A leucine, lying on a helix beside two arginines and a run of alanines, marked the site where a nanobody (VHH) was modelled against a Sphingomonas phosphohydrolase. All structures and binding changes described here were predicted by computation, and none was observed experimentally.

Target sequence: MTEPSYDACIVDAELRARAAYAAPDRHYHDERHLEDCLRELDWVHGLGGGETRLLKWAILWHDAVYEPGRADNEDKSAELAMMELERCGIAAADAAEVARLIRLTADHRAEDGDRLGQLLVSIDLAILGADPSRYADYVAAVRKEYAAVDDDGWKNGRTRVLRQLLDADAIYPHPEFRSRLERQARANIQAELAALEA

Starting nanobody: QVQLQESGGGLVQPGGSLRLSCAASGFTFGIIVMSWVRQAPGEGREWVSAIILRSGFKYYADSVKGRFTIARDNVKNTLYLLMDSLKSDDTAVYYCARFDLTPGTGTVKYIWGQGTQVTVSS

The predicted pose of the binder on its target:
């Protein structure tokens, strides 16, 4: 038995994506992150079945390729998703939409009217608006992933990322996520910036 | 070379229970996912359940959720499928499968067992 059936192909591909998050060097970008994102998707109302599938696949693959500090993680993850989905017979337009959505997680920007993009970006960033203890756990986990970067490099890079988030008119492009999470996310980021500058 | 051997299949009445075992031998590196897959006569293969060994995360097909449980014994290097509330539609050959993922490369090795027959009939 060397070839999976069509149905088995997609399930195997999804399991391969999940397995990538089980790597021992993943402390934040792990299976818990996937579960949290999928839980956020479950909360979203007004999605058709096809849209839900595209967002699920985008969530599963968006950090499947992840090497801290690489500029092309999202591009590589998008390429992997498109290749795996097309190999399993998913229409090229759907695979391309998943890849497009994943690439938005590089800068976390989505255009007005891009509802799926706004949802994926907001889901990926939901951790920023968590309660302060959960936010602190997230920060510590990401610091561990960047263990090869010395403290000065970490401080400089982390400050830049946090500043870019604060400089945006809105952290969450999706209005419902913004209404729920924006205030707490800004408070968390400002508290972290103050700690980094001390 | 990793080899997989299933056991525990048999004939059972509807509503009954069975426990399938999958003994693994050999050694590999990487992230290991173990799965149960079944094939009914004249049908394609249907994925049943999987576990990611390092994290312990478990996944189930909708058709078996709530009735089947995947479990592992790390000491004996054995995977189990506990099947409760069996229905005639569960009749199939059940295969244990394993794939190893090398982090960062996407390289996957698939290893399949020989299968064990489960028959649910009055």
């Amino acid at each position: 038995m060397t070839e999976p059936s069509y149905d088995a192909c997609i399930v195997d591909a999804e399991l391969r994506a999940r397995a990538a998050y089980a790597a021992p060097d993943r402390h934040y970008h792990d299976e818990r992150h996937l579960e949290d994102c999928l839980r956020e998707l479950d909360w979203v109302h007004g999605l058709g079945g096809g849209e839900t599938r595209l967002l699920k696949w985008a969530i599963l693959w968006h950090d499947a390729v992840y090497e801290p500090g690489r500029a092309d993680n999202e591009d590589k993850s998008a390429e992997l998703a498109m290749m795996e989905l097309e190999r399993c017979g998913i229409a090229a337009a759907d695979a391309a939409e998943v890849a497009r959505l994943i690439r938005l997680t590089a800068d976390h920007r989505a255009e007005d009217g891009d509802r799926l993009g706004q949802l994926l970006v907001s889901i990926d960033l939901a951790i920023l608006g968590a309660d302060p203890s959960r936010y602190a756990d997230y920060v510590a986990a990401v610091r561990k992933e960047y263990a090869a970067v010395d403290d000065d490099g970490w401080k400089n890079g982390r400050t830049r990322v946090l500043r870019q988030l604060l400089d945006a008119d809105a952290i969450y492009p999706h209005p419902e996520f913004r209404s729920r999470l924006e205030r707490q996310a800004r408070a968390n980021i400002q508290a972290e910036l103050a700690a980094l500058e001390a | 070379q990793v080899q997989l051997q299933e056991s525990g299949g048999g004939l059972v009445q509807p509503g009954g229970s069975l426990r399938l075992s999958c003994a693994a031998s050999g050694f590999t590196f990487g992230i290991i996912v173990m799965s149960w897959v079944r094939q009914a006569p004249g049908e394609g293969r249907e994925w049943v359940s999987a576990i990611i060994l390092r994290s312990g995360f478990k996944y189930y097909a909708d058709s078996v959720k709530g009735r089947f449980t995947i479990a592992r014994d790390n000491v004996k290097n054995t995977l189990y499928l506990l099947m409760d509330s069996l229905k005639s539609d569960d009749t199939a050959v059940y295969y244990c499968a394993r794939f190893d993922l090398t982090p960062g490369t996407g390289t996957v090795k698939y290893i399949w067992g020989q299968g064990t027959q489960v028959t649910v009939s009055s």

Residues were numbered sequentially along each chain, not by an antibody scheme. The target's leucine, Leu15, initially touched binder residues Trp47 in the framework, Ala50 and Tyr59 in CDR2, and Phe99 in CDR3. Each round was made from, and compared with, the parent sequence, meaning the best design up to that point.

Round 1 introduced I31H in CDR1, where Ile31 lay against target Ala19, Ala22 and Ala23. In predicted binding, the variant was inferior to the parent sequence and was discarded. His31 reached only Ala23, and binder Arg54, Tyr59 and Tyr110 lost hydrogen bonds to target Ala22, Arg18 and Arg16, respectively. A polar ring probably suited the alanine patch less well than an aliphatic side chain.

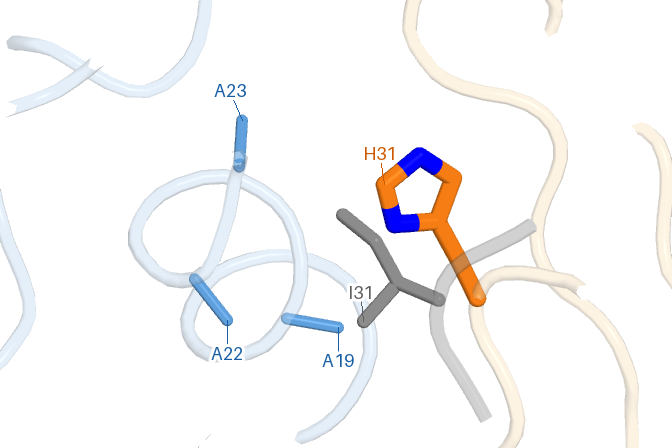
I31H, with the old side chain in gray, the new one in orange, and target Ala19, Ala22 and Ala23 in blue. Here and below, any dashes link polar atoms that lie close in one sampled model; only those that persist from model to model count as bonds in the text.

Round 2 tested F57Y+V108Y. Phe57 in CDR2 had touched target Glu31 and Glu35, and Val108 in CDR3 had touched target Arg16. The predicted effect on binding was favorable, and the variant became the parent sequence. Tyr57 retained only Glu31 and Tyr108 stayed against Arg16, while binder Tyr59 and Tyr110 lost their hydrogen bonds to target Arg18 and Arg16. Tyrosines may have suited these charged surroundings, but the contacts did not explain the gain, and neither substitution could be credited alone.

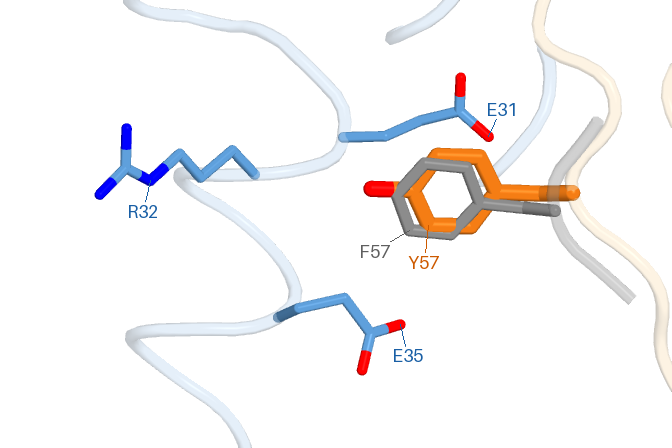
F57Y beside target Glu31, Arg32 and Glu35.

In round 3, I31W+I52V replaced Ile31, on the target's alanine patch, and Ile52, a CDR2 residue against target Arg18 and Ala19. The complex was predicted to form far less readily, and the pair was dropped. The nanobody shifted, with Trp31 lying on target Ala23 and Pro24 and Val52 only grazing Ala19. Added bulk at one position, reduced reach at the other, or both may have disturbed the fit.

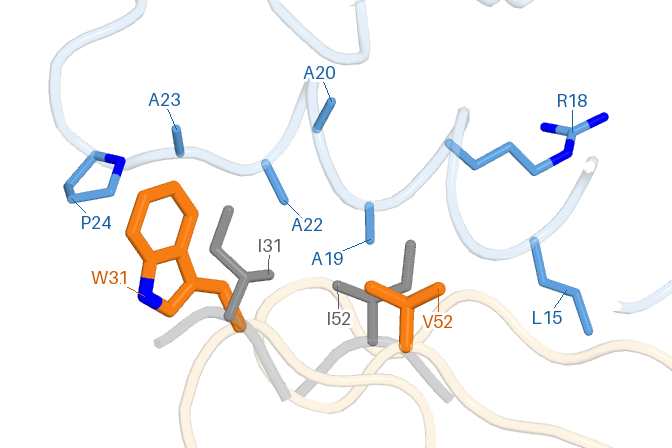
I31W+I52V with target residues including Arg18, Ala19, Ala22, Ala23 and Pro24.

Round 4 made I52Y+Y110L. Ile52 had rested on target Arg18 and Ala19, and Tyr110 in CDR3 had by then formed a hydrogen bond to target Asp12. Modelled binding was far inferior to that of the parent sequence, which was retained. The variant could not be placed reliably on the target, so crowding by Tyr52 and loss of the Tyr110 hydroxyl remained only possible causes.

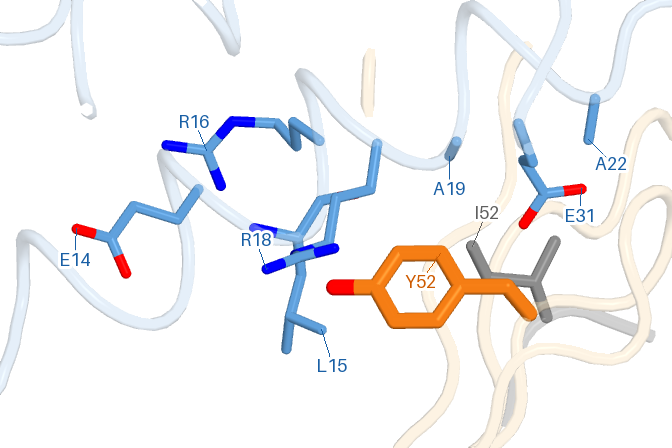
I52Y, overlaid on the earlier design's pose, with target residues including Leu15, Arg18, Ala19 and Glu31.

Round 5 examined F99L+T102D in CDR3. Phe99 had contacted target Leu15 and Arg16, whereas Thr102 had no persistent partner. The computed effect on binding was about neutral, and the parent sequence stood. Leu99 touched only Arg16, Asp102 made no lasting contact, and binder Arg54 lost its hydrogen bond to the target's Ala22 backbone. The substitutions could have been individually harmless or could have offset each other.

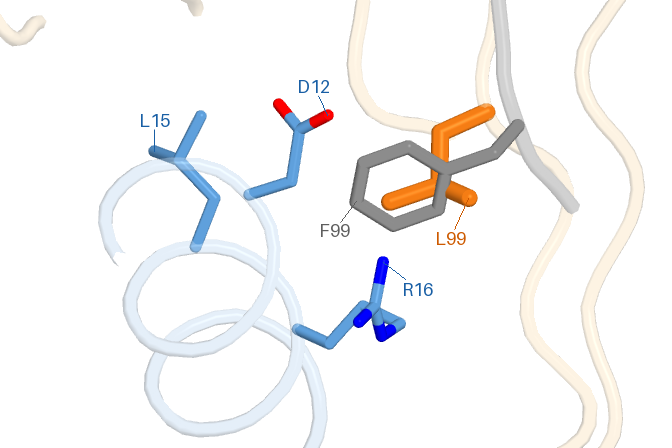
F99L near target Asp12, Leu15 and Arg16.

Round 6 applied I31R+Y108R, where Ile31 had covered target Ala19, Ala22 and Ala23 and Tyr108 had leaned on target Arg16. The complex was expected to form far less readily, and neither substitution was kept. No dependable binding geometry emerged. A positive charge on the nonpolar alanines, or another beside Arg16, could plausibly have been responsible.

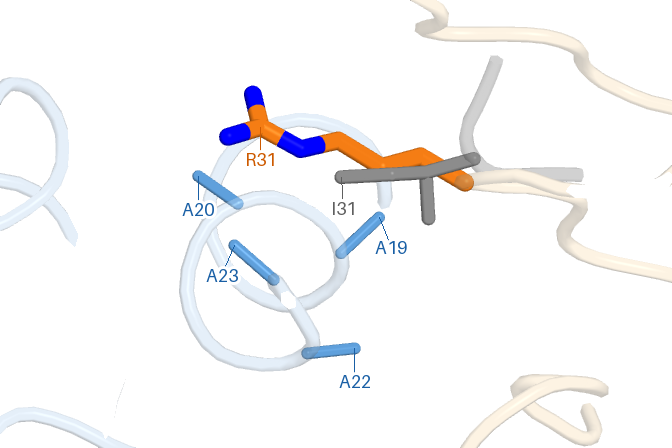
I31R with target Ala19, Ala20, Ala22 and Ala23.

Round 7 introduced F29S+I32V at two CDR1 positions without regular target contact. In predicted binding, the variant was superior to the parent sequence and replaced it. Neither new residue engaged the target, but contacts changed elsewhere. Binder Trp47 gained target Asp12, Tyr57 moved from target Glu31 to Arg18, Tyr59 exchanged target Arg18 for Val11, and Phe99 left target Leu15. The benefit was presumably indirect, perhaps arising through the shape of CDR1, and could not be assigned to either substitution.

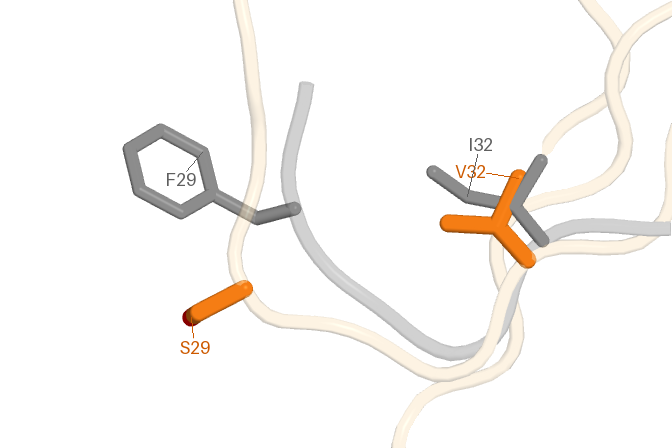
F29S+I32V, with no target residue close enough to be drawn.

In round 8, A50M lengthened a small CDR2 side chain that sat against target Leu15. The predicted effect on binding was strongly unfavorable, and alanine was retained. The model found no reliable arrangement of the complex. Leu15 probably filled the space above Ala50 already, leaving too little room for methionine despite its compatible, nonpolar chemistry.

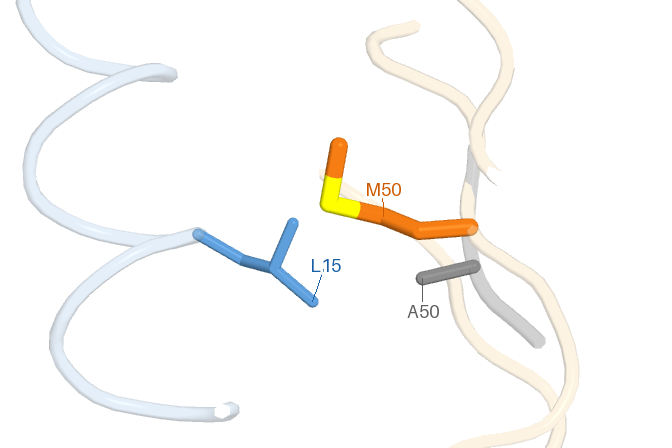
A50M facing target Leu15.

Round 9 tested F99L alone, in a parent sequence whose Phe99 touched only target Arg16. The complex was predicted to form more readily, and the substitution was carried forward. Leu99 kept the same partner, so the contacts offered no explanation. The difference from round 5 might have reflected a cost of T102D, or the fact that Phe99 no longer had a contact with target Leu15 to give up.

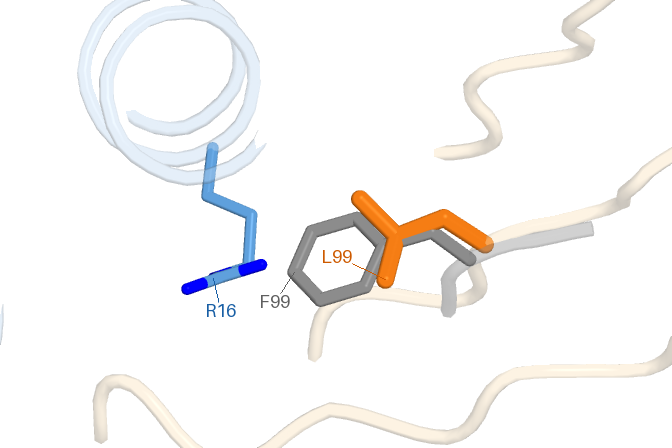
F99L beside target Arg16.

Round 10 made S55V in CDR2, where Ser55 had formed a hydrogen bond with target Glu31. Computed binding was far inferior to that of the parent sequence, and the variant was set aside. Val55 lay against target Ala22 instead. Among other rearrangements, binder Trp47 lost target Ala8 and Asp12, and Tyr57 lost a hydrogen bond to target Arg18. The likely cause was removal of the hydroxyl that had paired with the glutamate.

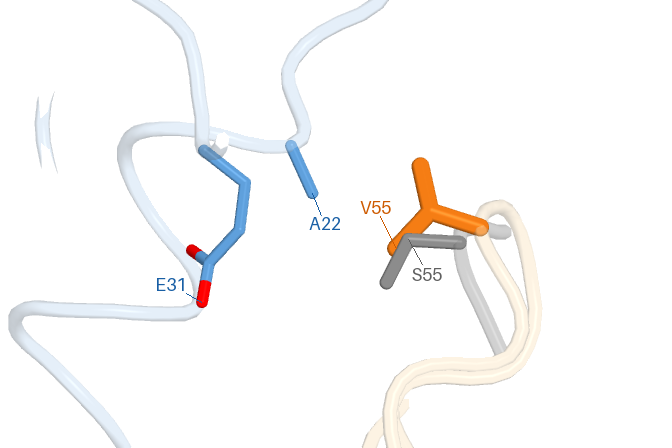
S55V with target Ala22 and Glu31.

Round 11 replaced the same serine, the partner of target Glu31, through S55N. The modelled effect on binding was strongly unfavorable, and serine stayed. Asn55 only brushed target Ala22 and Glu31, and binder Trp47 and Tyr57 suffered the same losses as with valine. Since asparagine can also donate hydrogen bonds, polarity alone seemed insufficient, and both results pointed to a need for a small, precisely placed hydroxyl.

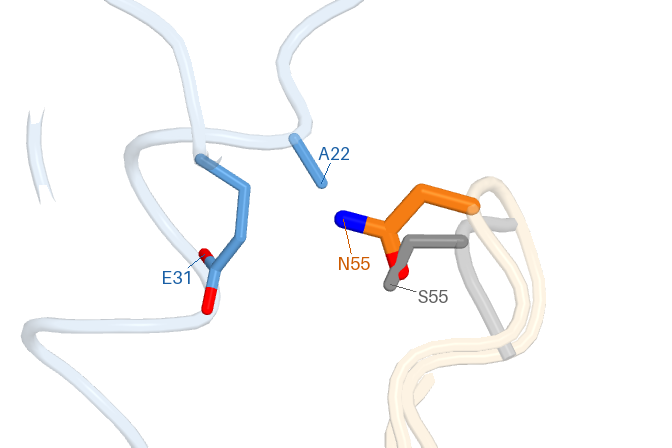
S55N with target Ala22 and Glu31.

Round 12 combined L53E+T102N, in CDR2 and CDR3, at positions that had not consistently touched the target. The complex was predicted to form far less readily, and the pair was discarded. The new residues also lacked steady partners, leaving the result unexplained by contacts. An altered loop conformation was conceivable, as was repulsion between binder Glu53 and the acidic target surface near CDR2.

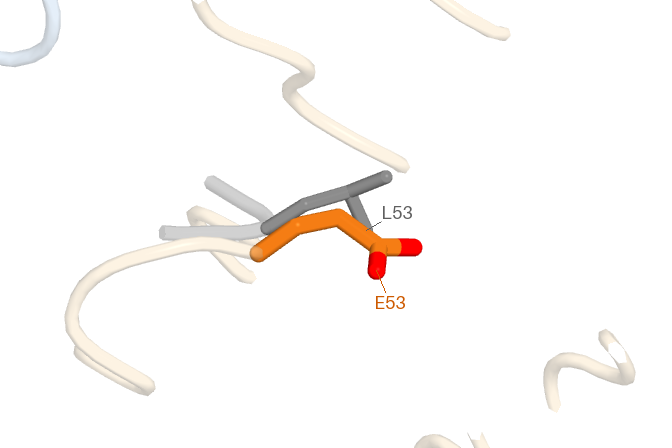
L53E, with no target residue near enough to be shown.

Round 13 examined R54V+Y59L in CDR2. Arg54 had hydrogen-bonded to the target's Ala22 backbone and rested on its Pro24, while Tyr59 had covered target Val11 and Leu15. In predicted binding, the variant fell far below the parent sequence and was dropped. Val54 touched Ala22 without a hydrogen bond, Leu59 kept only Leu15, and binder Trp47 lost target Asp12. Either shorter side chain may have lacked the reach or polar group of its predecessor.

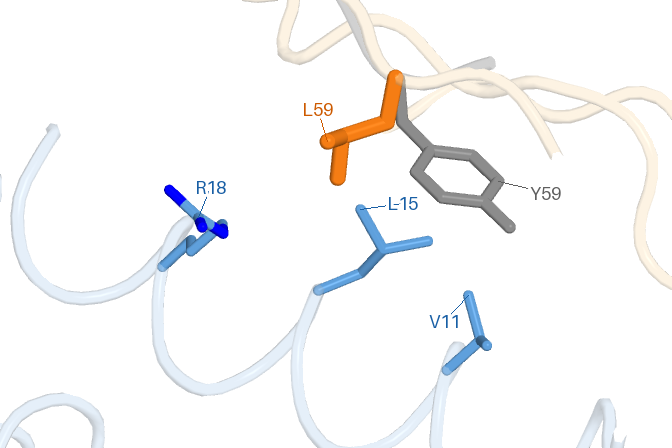
Y59L near target Val11, Leu15 and Arg18.

Round 14 introduced V33A+Y108F. Val33 in CDR1 had made marginal contact with target Ala19, and Tyr108 had lain against target Arg16. The computed effect on binding was strongly unfavorable, and the parent sequence stood. Ala33 still skimmed Ala19, whereas Phe108 spread over target Arg16, Ala19 and Ala20. Although binder Val32 and Arg54 also gained contacts, Ile31 lost target Ala19 and Ala23, and Trp47 lost target Ala8. These losses may have outweighed the gains, whichever substitution caused them.

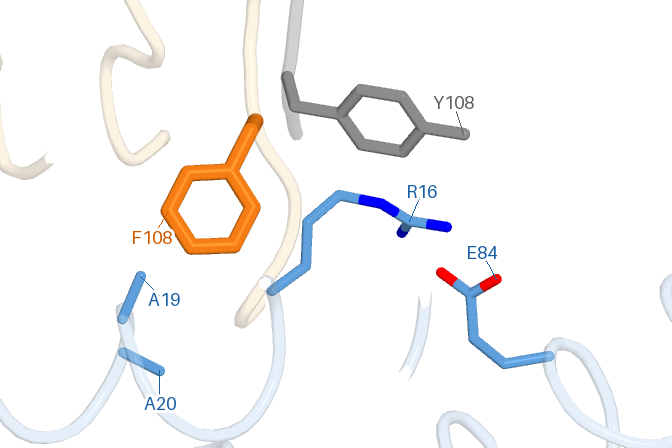
Y108F with target Arg16, Ala19, Ala20 and Glu84.

In round 15, R54Y replaced the arginine that engaged the target's Ala22 backbone and Pro24. The complex was expected to form far less readily, and arginine was kept. Tyr54 lay against both residues but made no hydrogen bond. Binder Trp47 lost target Ala8 and Asp12, and Tyr57 lost its bond to target Arg18. Together with round 13, this suggested that packing could not replace the backbone hydrogen bond.

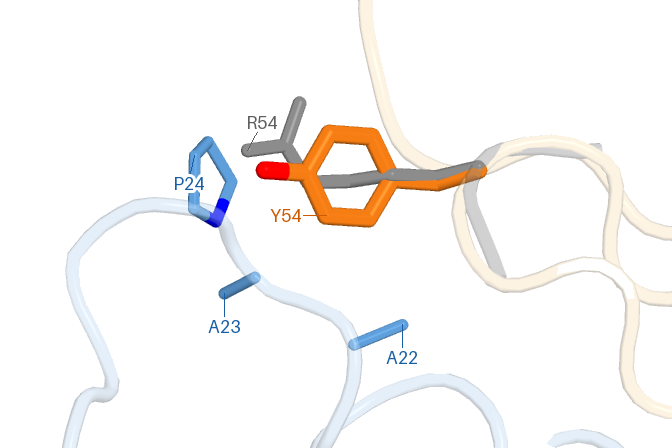
R54Y beside target Ala22, Ala23 and Pro24.

Round 16 tested Y57N+Y108H. Tyr57 had both packed against and hydrogen-bonded to target Arg18, and Tyr108 had contacted target Arg16. Modelled binding was far inferior to that of the parent sequence, which was retained. Asn57 bonded to target Glu31 instead, and His108 stayed on Arg16. Binder Trp47 lost target Ala8 and Asp12, and Tyr59 lost target Val11. The new bond may have been a poor exchange for the Arg18 interaction, although a cost from His108 could not be excluded.

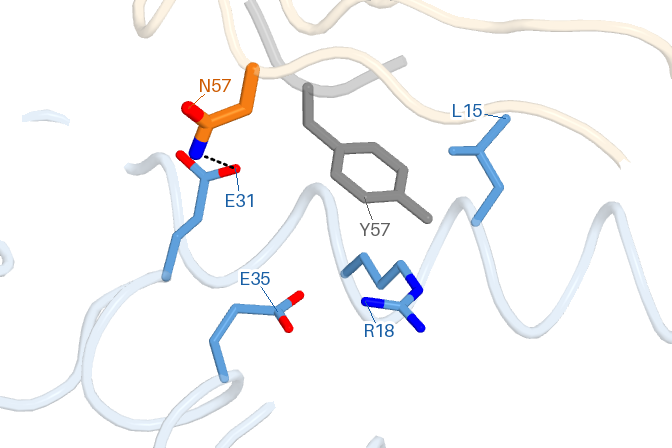
Y57N with target Leu15, Arg18, Glu31 and Glu35.

Round 17 applied Y57W+L101V, replacing the tyrosine on target Arg18 and a CDR3 leucine on target Ala19 and Ala20. The predicted effect on binding was unfavorable, and the pair was not adopted. Trp57 lay over target Glu31, Arg32 and Glu35, Val101 touched target Arg16 and Ala19, and Trp47 again lost target Ala8 and Asp12. Moving position 57 off Arg18, or position 101 off Ala20, may have cost more than the new contacts returned.

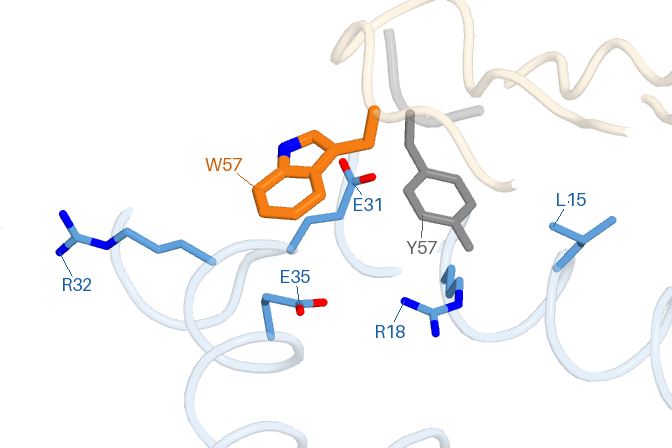
Y57W with target Leu15, Arg18, Glu31, Arg32 and Glu35.

The best design overall was the one from round 9. It carried F29S+I32V+F57Y+F99L+V108Y, had a confidently modelled interface, and was predicted to bind far better than the starting nanobody.

Final sequence: QVQLQESGGGLVQPGGSLRLSCAASGFTSGIVVMSWVRQAPGEGREWVSAIILRSGYKYYADSVKGRFTIARDNVKNTLYLLMDSLKSDDTAVYYCARLDLTPGTGTYKYIWGQGTQVTVSS

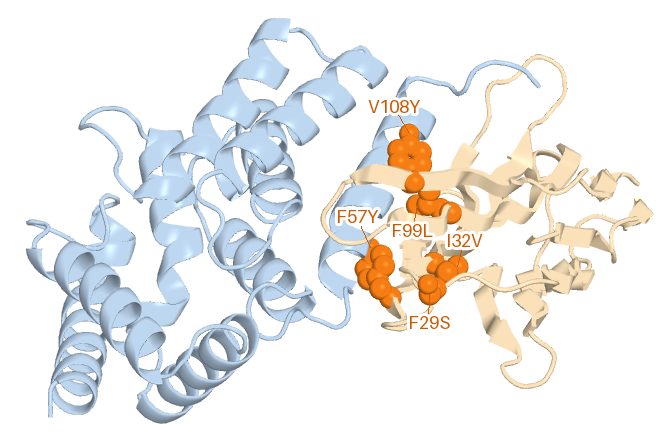
The whole final complex, with the target in pale blue, the binder in pale orange, and side chains that differ from the start as orange spheres.

Taken together, the predictions favored a closely fitted, largely nonpolar surface along the target helix. Binder Ala50 and Tyr59 met target Leu15, and Trp47 covered target Ala8, Val11 and Asp12. The medium-sized aliphatic residues Ile31, Ile52 and Leu101 lay on the target's alanines. Binder Leu99, preferred to phenylalanine in the final background, shared target Arg16 with Tyr108.

Around this surface, the favored design held hydrogen bonds from binder Arg54 to the target's Ala22 backbone, Ser55 to target Glu31, Tyr57 to target Arg18, and Tyr110 to target Asp12. Single substitutions supported the preferences at binder positions 31, 50, 54, 55 and 99, whereas the rest relied on paired substitutions or contacts alone. The predictions argued against bulk at position 50, polar or oversized residues at position 31, and replacement of Arg54 or Ser55. They also gave reason to treat noncontacting loop positions with care, since F29S+I32V improved predicted binding and L53E+T102N greatly reduced it.